Student: What is the target, and where does the binder sit? Here are the sequences.

Target: MSKLVLNNVVSVKHNGDLTVEQVINIARQMRPRSMAKKLEGTVKEILGTAQSVGCTVNGQHPHDIVDAIRSGDIVIPED

Starting binder: DEEEEEEERLAAIVRLMEAAGLIFKEIAKNLSDEELENVLKEFKERVKKDLKKVKSPENKKYLKELGDEFLKAMKEVHKKAKEAQN

The two are predicted to dock like this:
Amino acid sequence: MSKLVLNNVVSVKHNGDLTVEQVINIARQMRPRSMAKKLEGTVKEILGTAQSVGCTVNGQHPHDIVDAIRSGDIVIPED
Amino acid sequence: DEEEEEEERLAAIVRLMEAAGLIFKEIAKNLSDEELENVLKEFKERVKKDLKKVKSPENKKYLKELGDEFLKAMKEVHKKAKEAQN
């Protein structure tokens, strides 16, 4: 059971996976070029790009991460 | 005003490519050859969609050429990332 479940998790159809920390780091690198006033806005831009290339974030669809940020479940630093 | 909107539209597409490049650098070592082709296909379709909004033929040509060079560079990044694992 656990081996089969693990194989299914590993073989989930997606084009790579990022952590929220990696998304934040990428957003910081993009800050000078972003039209957004806050880092959170830049993070949402990165999540949109991840969605476009089929990449998941924390194993979830980027839209789910955006919803978590909106609800306050995930807090983006105010840098 | 129309010139400012066109410049903003161009800049947005360039930022898309830059963001995709940074995302790709983080995930490249974990992509199979099939996953690489899917990433590049999805990105190419997104750029193609955004290019329809660009009015200037010269800007369209520039972005198309930049996109082609981006795709080539991403394939090279993937190759180097896989070699570094071996």

Tutor: The target is large ribosomal subunit protein uL11 from Rhabditida, possibly just one domain. Its site combines helical residues, including I26, M30, T49 and V53, with loops around L18 and C55. The binder's first two helices lie against it. Every effect described here rests on how a model rates a predicted interface, so structures and outcomes alike are computed, not measured.

Student: With the starting binder as the current lead, what about L to E at position 22 and E to D at position 42?

Tutor: That variant is predicted to bind worse and is dropped. Binder L22 lies against target I26, Q29 and M30, while glutamate keeps only I26. D42 loses the hold on target V53. Either loss could be responsible.

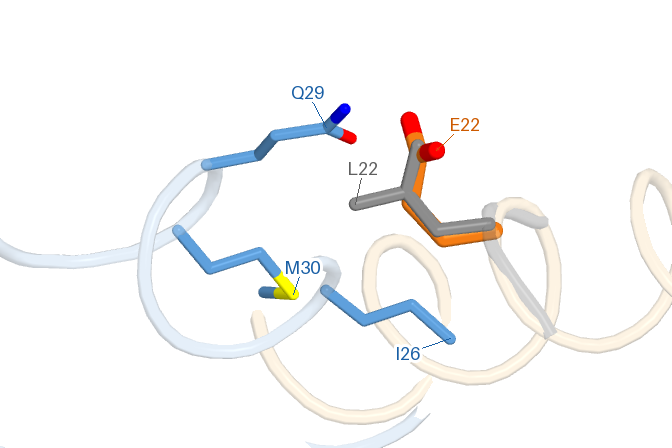
L to E at position 22 beside target I26, Q29 and M30, with the old side chain gray, the new one orange and target residues blue. Each close-up shows one of several predicted models, with close polar atoms joined by dashes; the text goes by what most predictions agree on, which may be fewer bonds.

Student: What about I to A at position 27?

Tutor: It is computed to be very unfavorable. Binder I27 nestles against target G16, L18 and C55, and with alanine the complex cannot be placed reliably. A lone methyl group probably leaves this patch underfilled.

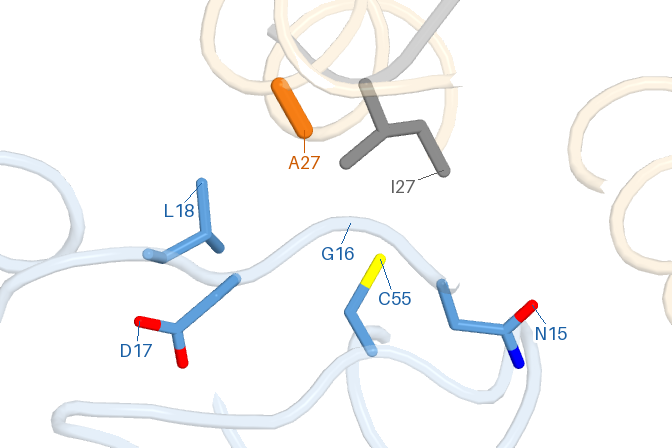
I to A at position 27, near target G16, L18 and C55.

Student: And A to Y at position 20, I to H at position 27 and E to L at position 35?

Tutor: Predicted binding is far worse, again without a trustworthy arrangement. Binder A20 originally grazes target T49, and E35 grazes target H14 and N15. Tyrosine might crowd the interface, or polar histidine might suit target L18 poorly, but the causes cannot be separated.

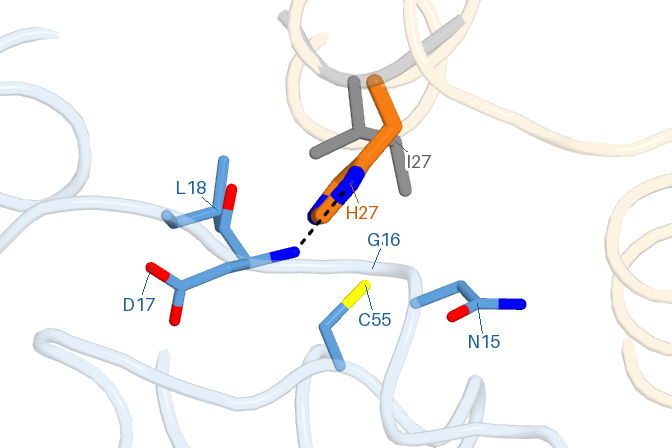
I to H at position 27, near target G16, L18 and C55.

Student: How does A to M at position 19 fare?

Tutor: It is predicted to bind about the same, so the start remains the current lead. Alanine touches only target T49, while methionine also reaches M30, E45 and I46. However, binder E18 loses its salt bridge to target R33, perhaps offsetting the gain.

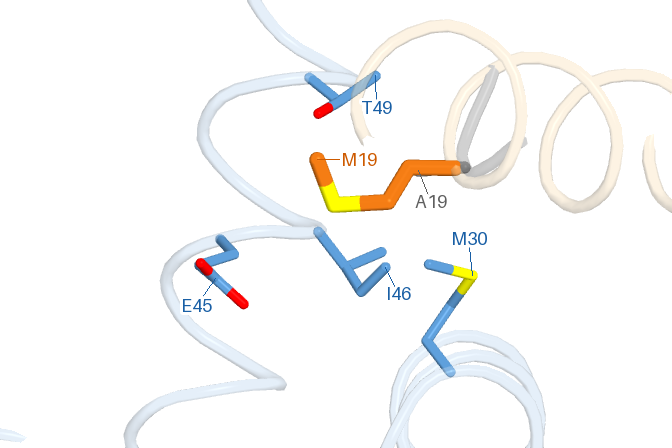
A to M at position 19, with target M30, E45, I46 and T49.

Student: What happens with F to W at position 43?

Tutor: The change is computed to be neutral and is not kept. Tryptophan gives up phenylalanine's contact with target V53, and binder V39 and E42 lose contacts too. Binder F24 now meets V53, which may compensate.

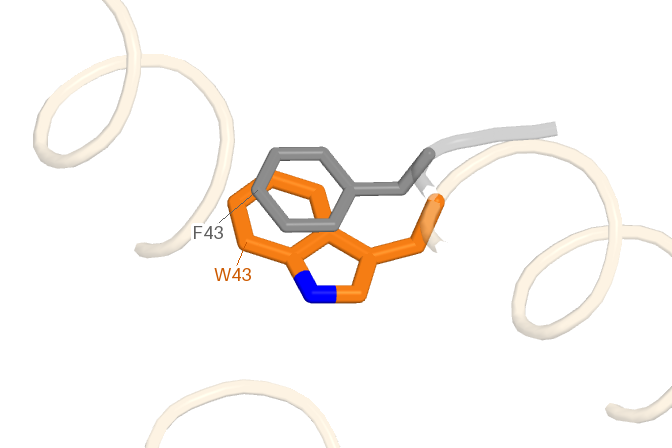
F to W at position 43, with the old binder laid onto the new pose and no target residue close enough to draw.

Student: And L to Y at position 22?

Tutor: Predicted binding is essentially unchanged, and leucine stays. Tyrosine covers the same target I26, Q29 and M30, suggesting room for a ring.

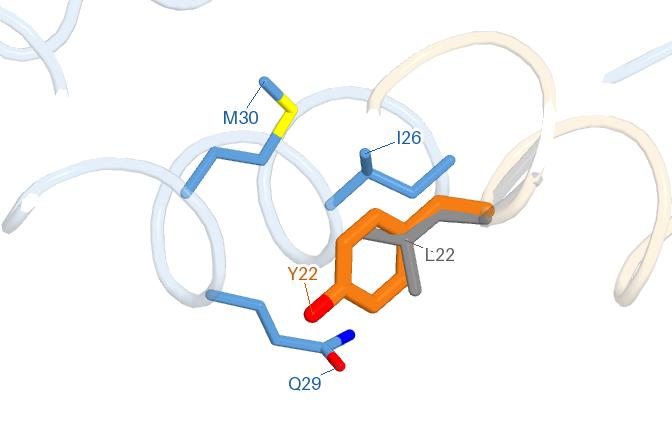
L to Y at position 22, beside target I26, Q29 and M30.

Student: What about A to M at position 19, I to V at position 27 and E to Q at position 35?

Tutor: This variant is predicted to bind better and becomes the current lead. Binder M19 again spans target M30, E45, I46 and T49. V27 keeps target G16 and L18 but loses C55, and Q35 has no lasting contact. Binder F24 and R46 gain contact with target V53 as E42 loses it. Methionine alone is neutral, so the other changes or the combination probably matter.

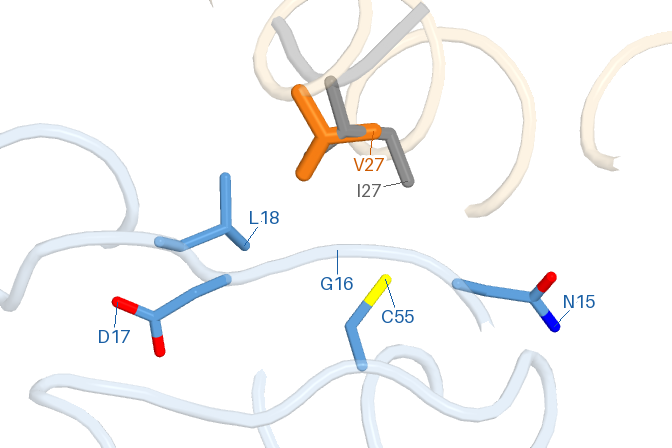
I to V at position 27, near target G16, L18 and C55.

Student: From there, what do V to H at position 39 and E to L at position 42 do?

Tutor: Together they are computed to be favorable, and both enter the current lead. Binder V39 touches target N15, whereas histidine hydrogen-bonds to the backbone of target G16 and V53 and rests against G54 and C55. Binder E42 only brushes target N15, while leucine gives target V53 a nonpolar partner. Binder Q35 also gains a hydrogen bond to the backbone of target H14. Both changes look plausible, but neither is isolated.

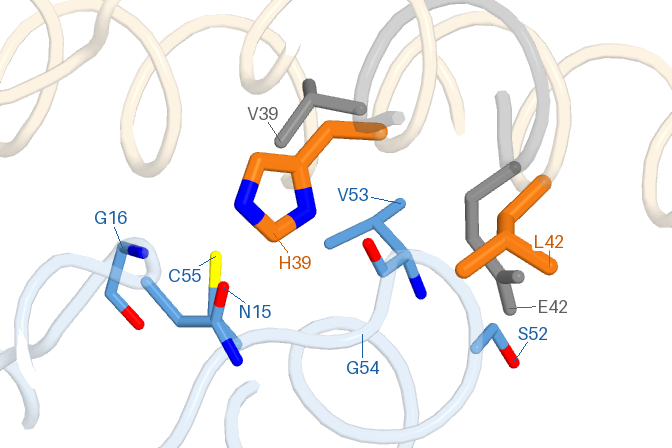
V to H at position 39 and E to L at position 42, near target G16, V53, G54 and C55, with the old binder laid onto the new pose.

Student: And M to R at position 19?

Tutor: Arginine is predicted to bind better, giving a new current lead. It keeps methionine's four target neighbors and adds a hydrogen bond to T49. Its long stem probably preserves the packing while its polar tip adds the bond. Meanwhile, binder R15 leaves target M30 and its salt bridge with E45 to rest on M35.

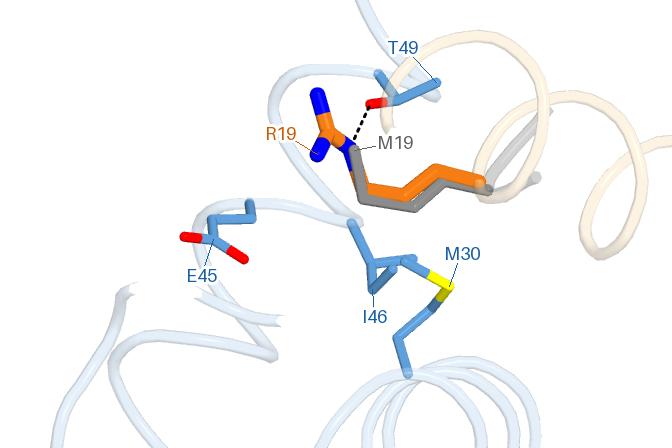
M to R at position 19, with target M30, E45, I46 and T49.

Student: What about R to M at position 19, F to L at position 24 and R to V at position 46?

Tutor: The set is computed to be unfavorable and is discarded. Binder positions 19 and 46 lose their hydrogen bonds to target T49 and S52, respectively. L24 still touches target V53, but binder L42 no longer does. Undoing the arginine at 19 probably contributes, leaving the other changes hard to judge.

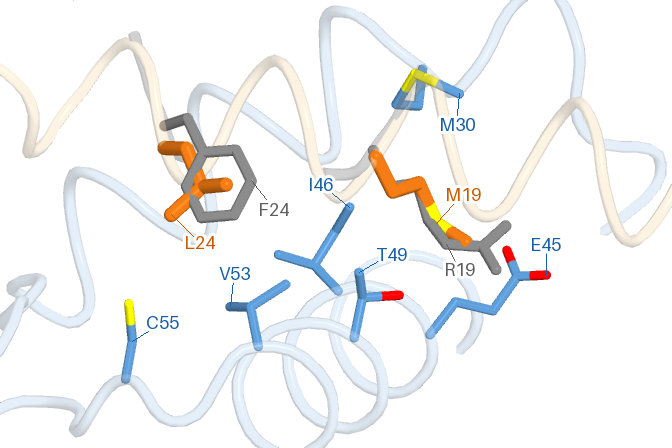
R to M at position 19 and F to L at position 24, with target M30, E45, T49 and V53.

Student: How about E to K at position 18, L to F at position 42 and F to Y at position 43?

Tutor: That variant is predicted to bind much worse. Lysine removes the salt bridge to target R33 and puts a like charge nearby. Binder F42 touches target S52 and V53, but Y43 and F24 lose V53, and H39 loses its bond to target G16. Charge reversal is one suspect among several.

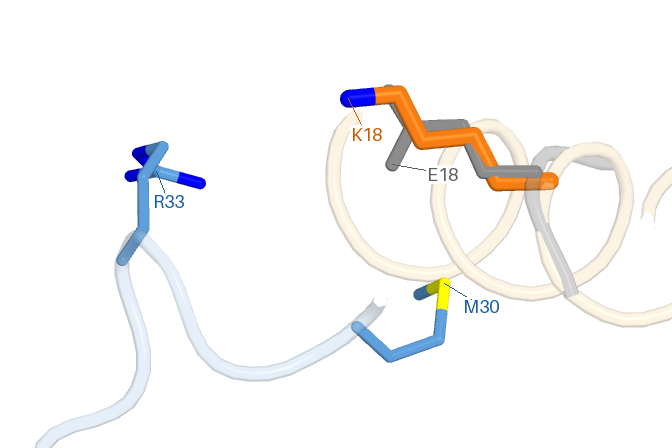
E to K at position 18, beside target M30 and R33.

Student: What does A to G at position 20 do?

Tutor: It is computed to be unfavorable. Alanine only skims target T49 and V53, and glycine skims just T49. Binder R46 also loses its hydrogen bond to target S52. Glycine may loosen the helix, though that is an inference.

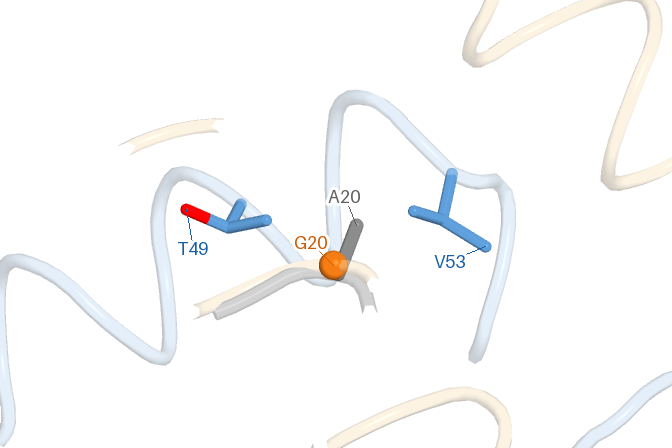
A to G at position 20, near target T49 and V53.

Student: And L to H at position 22?

Tutor: It is predicted to bind about as well, and is not adopted. Like leucine and tyrosine, histidine covers target I26, Q29 and M30, so coverage seems to matter more than the exact side chain.

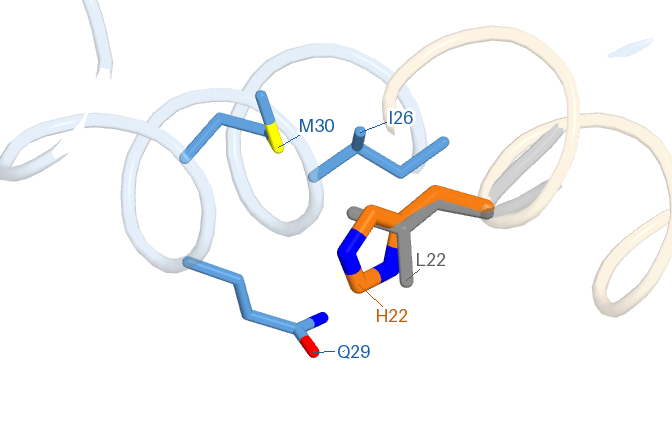
L to H at position 22, beside target I26, Q29 and M30.

Student: What about E to A at position 58?

Tutor: The computed effect is neutral, and the current lead stands. This position is on the binder's third helix, where neither side chain makes steady contact with the target.

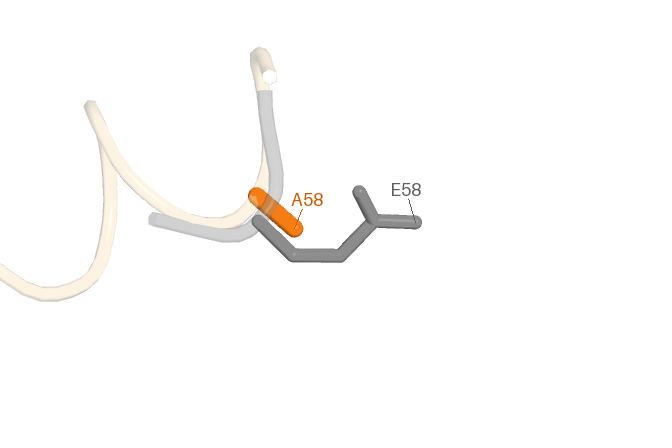
E to A at position 58, with no target residue close enough to draw.

Student: And R to Q at position 15, L to K at position 31 and F to I at position 43?

Tutor: Together they are computed to be strongly unfavorable. Binder Q15 loses arginine's contact with target M35. In a binder loop, L31 hardly reaches the target, whereas K31 forms a salt bridge with target D17. I43 keeps target V53, but binder F24 loses it and H39 loses target G54. The new salt bridge does not rescue the set, and the contacts do not single out a cause.

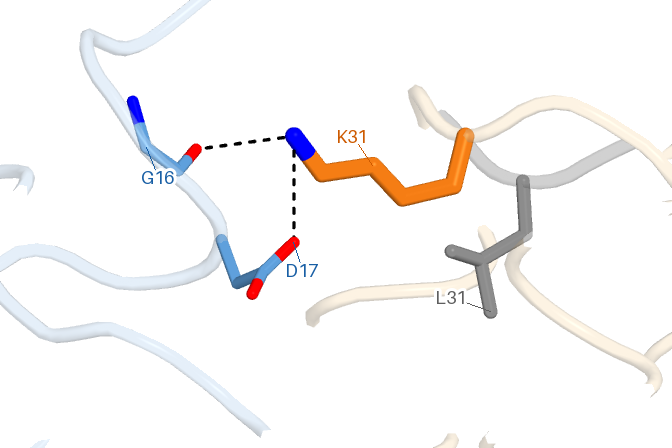
L to K at position 31, near target G16 and D17, with the old binder laid onto the new pose.

Student: What about I to V at position 23 and R to Y at position 46?

Tutor: This pair is predicted to bind far worse. Binder I23 fits among target L18, I46, T49 and A50, and the shorter valine only grazes that pocket. Y46 still touches target S52 but loses the hydrogen bond. Either loss could matter.

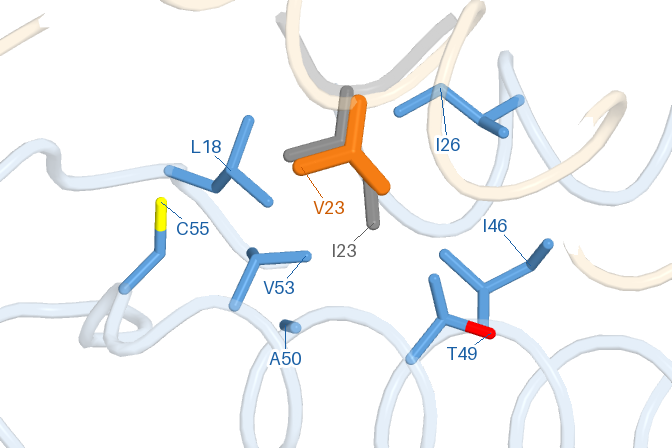
I to V at position 23, among target L18, I46, T49 and A50.

Student: Which design comes out best overall?

Tutor: The current lead, carrying R19, V27, Q35, H39 and L42. It is predicted to bind far better than the start, with a confidently modelled interface.

Its sequence: DEEEEEEERLAAIVRLMERAGLIFKEVAKNLSDEQLENHLKLFKERVKKDLKKVKSPENKKYLKELGDEFLKAMKEVHKKAKEAQN

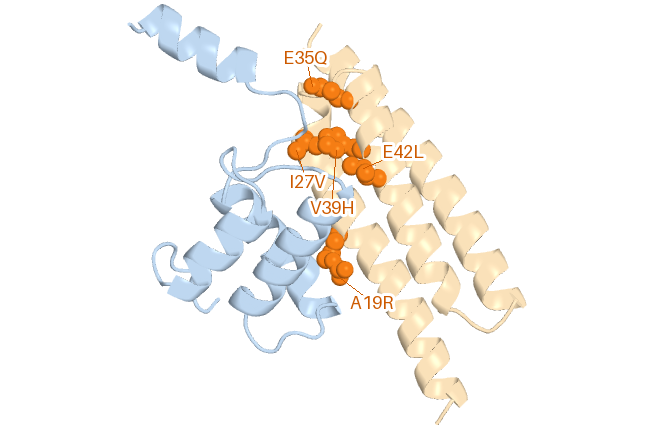
The final complex, with the target pale blue, the binder pale orange and side chains that differ from the start as orange spheres.

Student: So what does this target want from a binder?

Tutor: The predictions favor a nonpolar center on the first helix: isoleucine at binder position 23, and valine or isoleucine at 27, both against target L18. Position 22 accepts leucine, tyrosine or histidine over target I26 and M30. Binder F24, L42 and F43 gather around target V53.

Around that center, they favor well-placed polar groups. The clearest case is arginine at binder position 19, which both packs and hydrogen-bonds to target T49. Less directly supported are binder H39 against the target's loop backbone, E18 opposite target R33, and R46 bonding to target S52.

They argue against alanine at binder position 27 and glycine at 20. Shortening 23, reversing the charge at 18 and placing glutamate at 22 also look risky, though each appears only alongside other changes.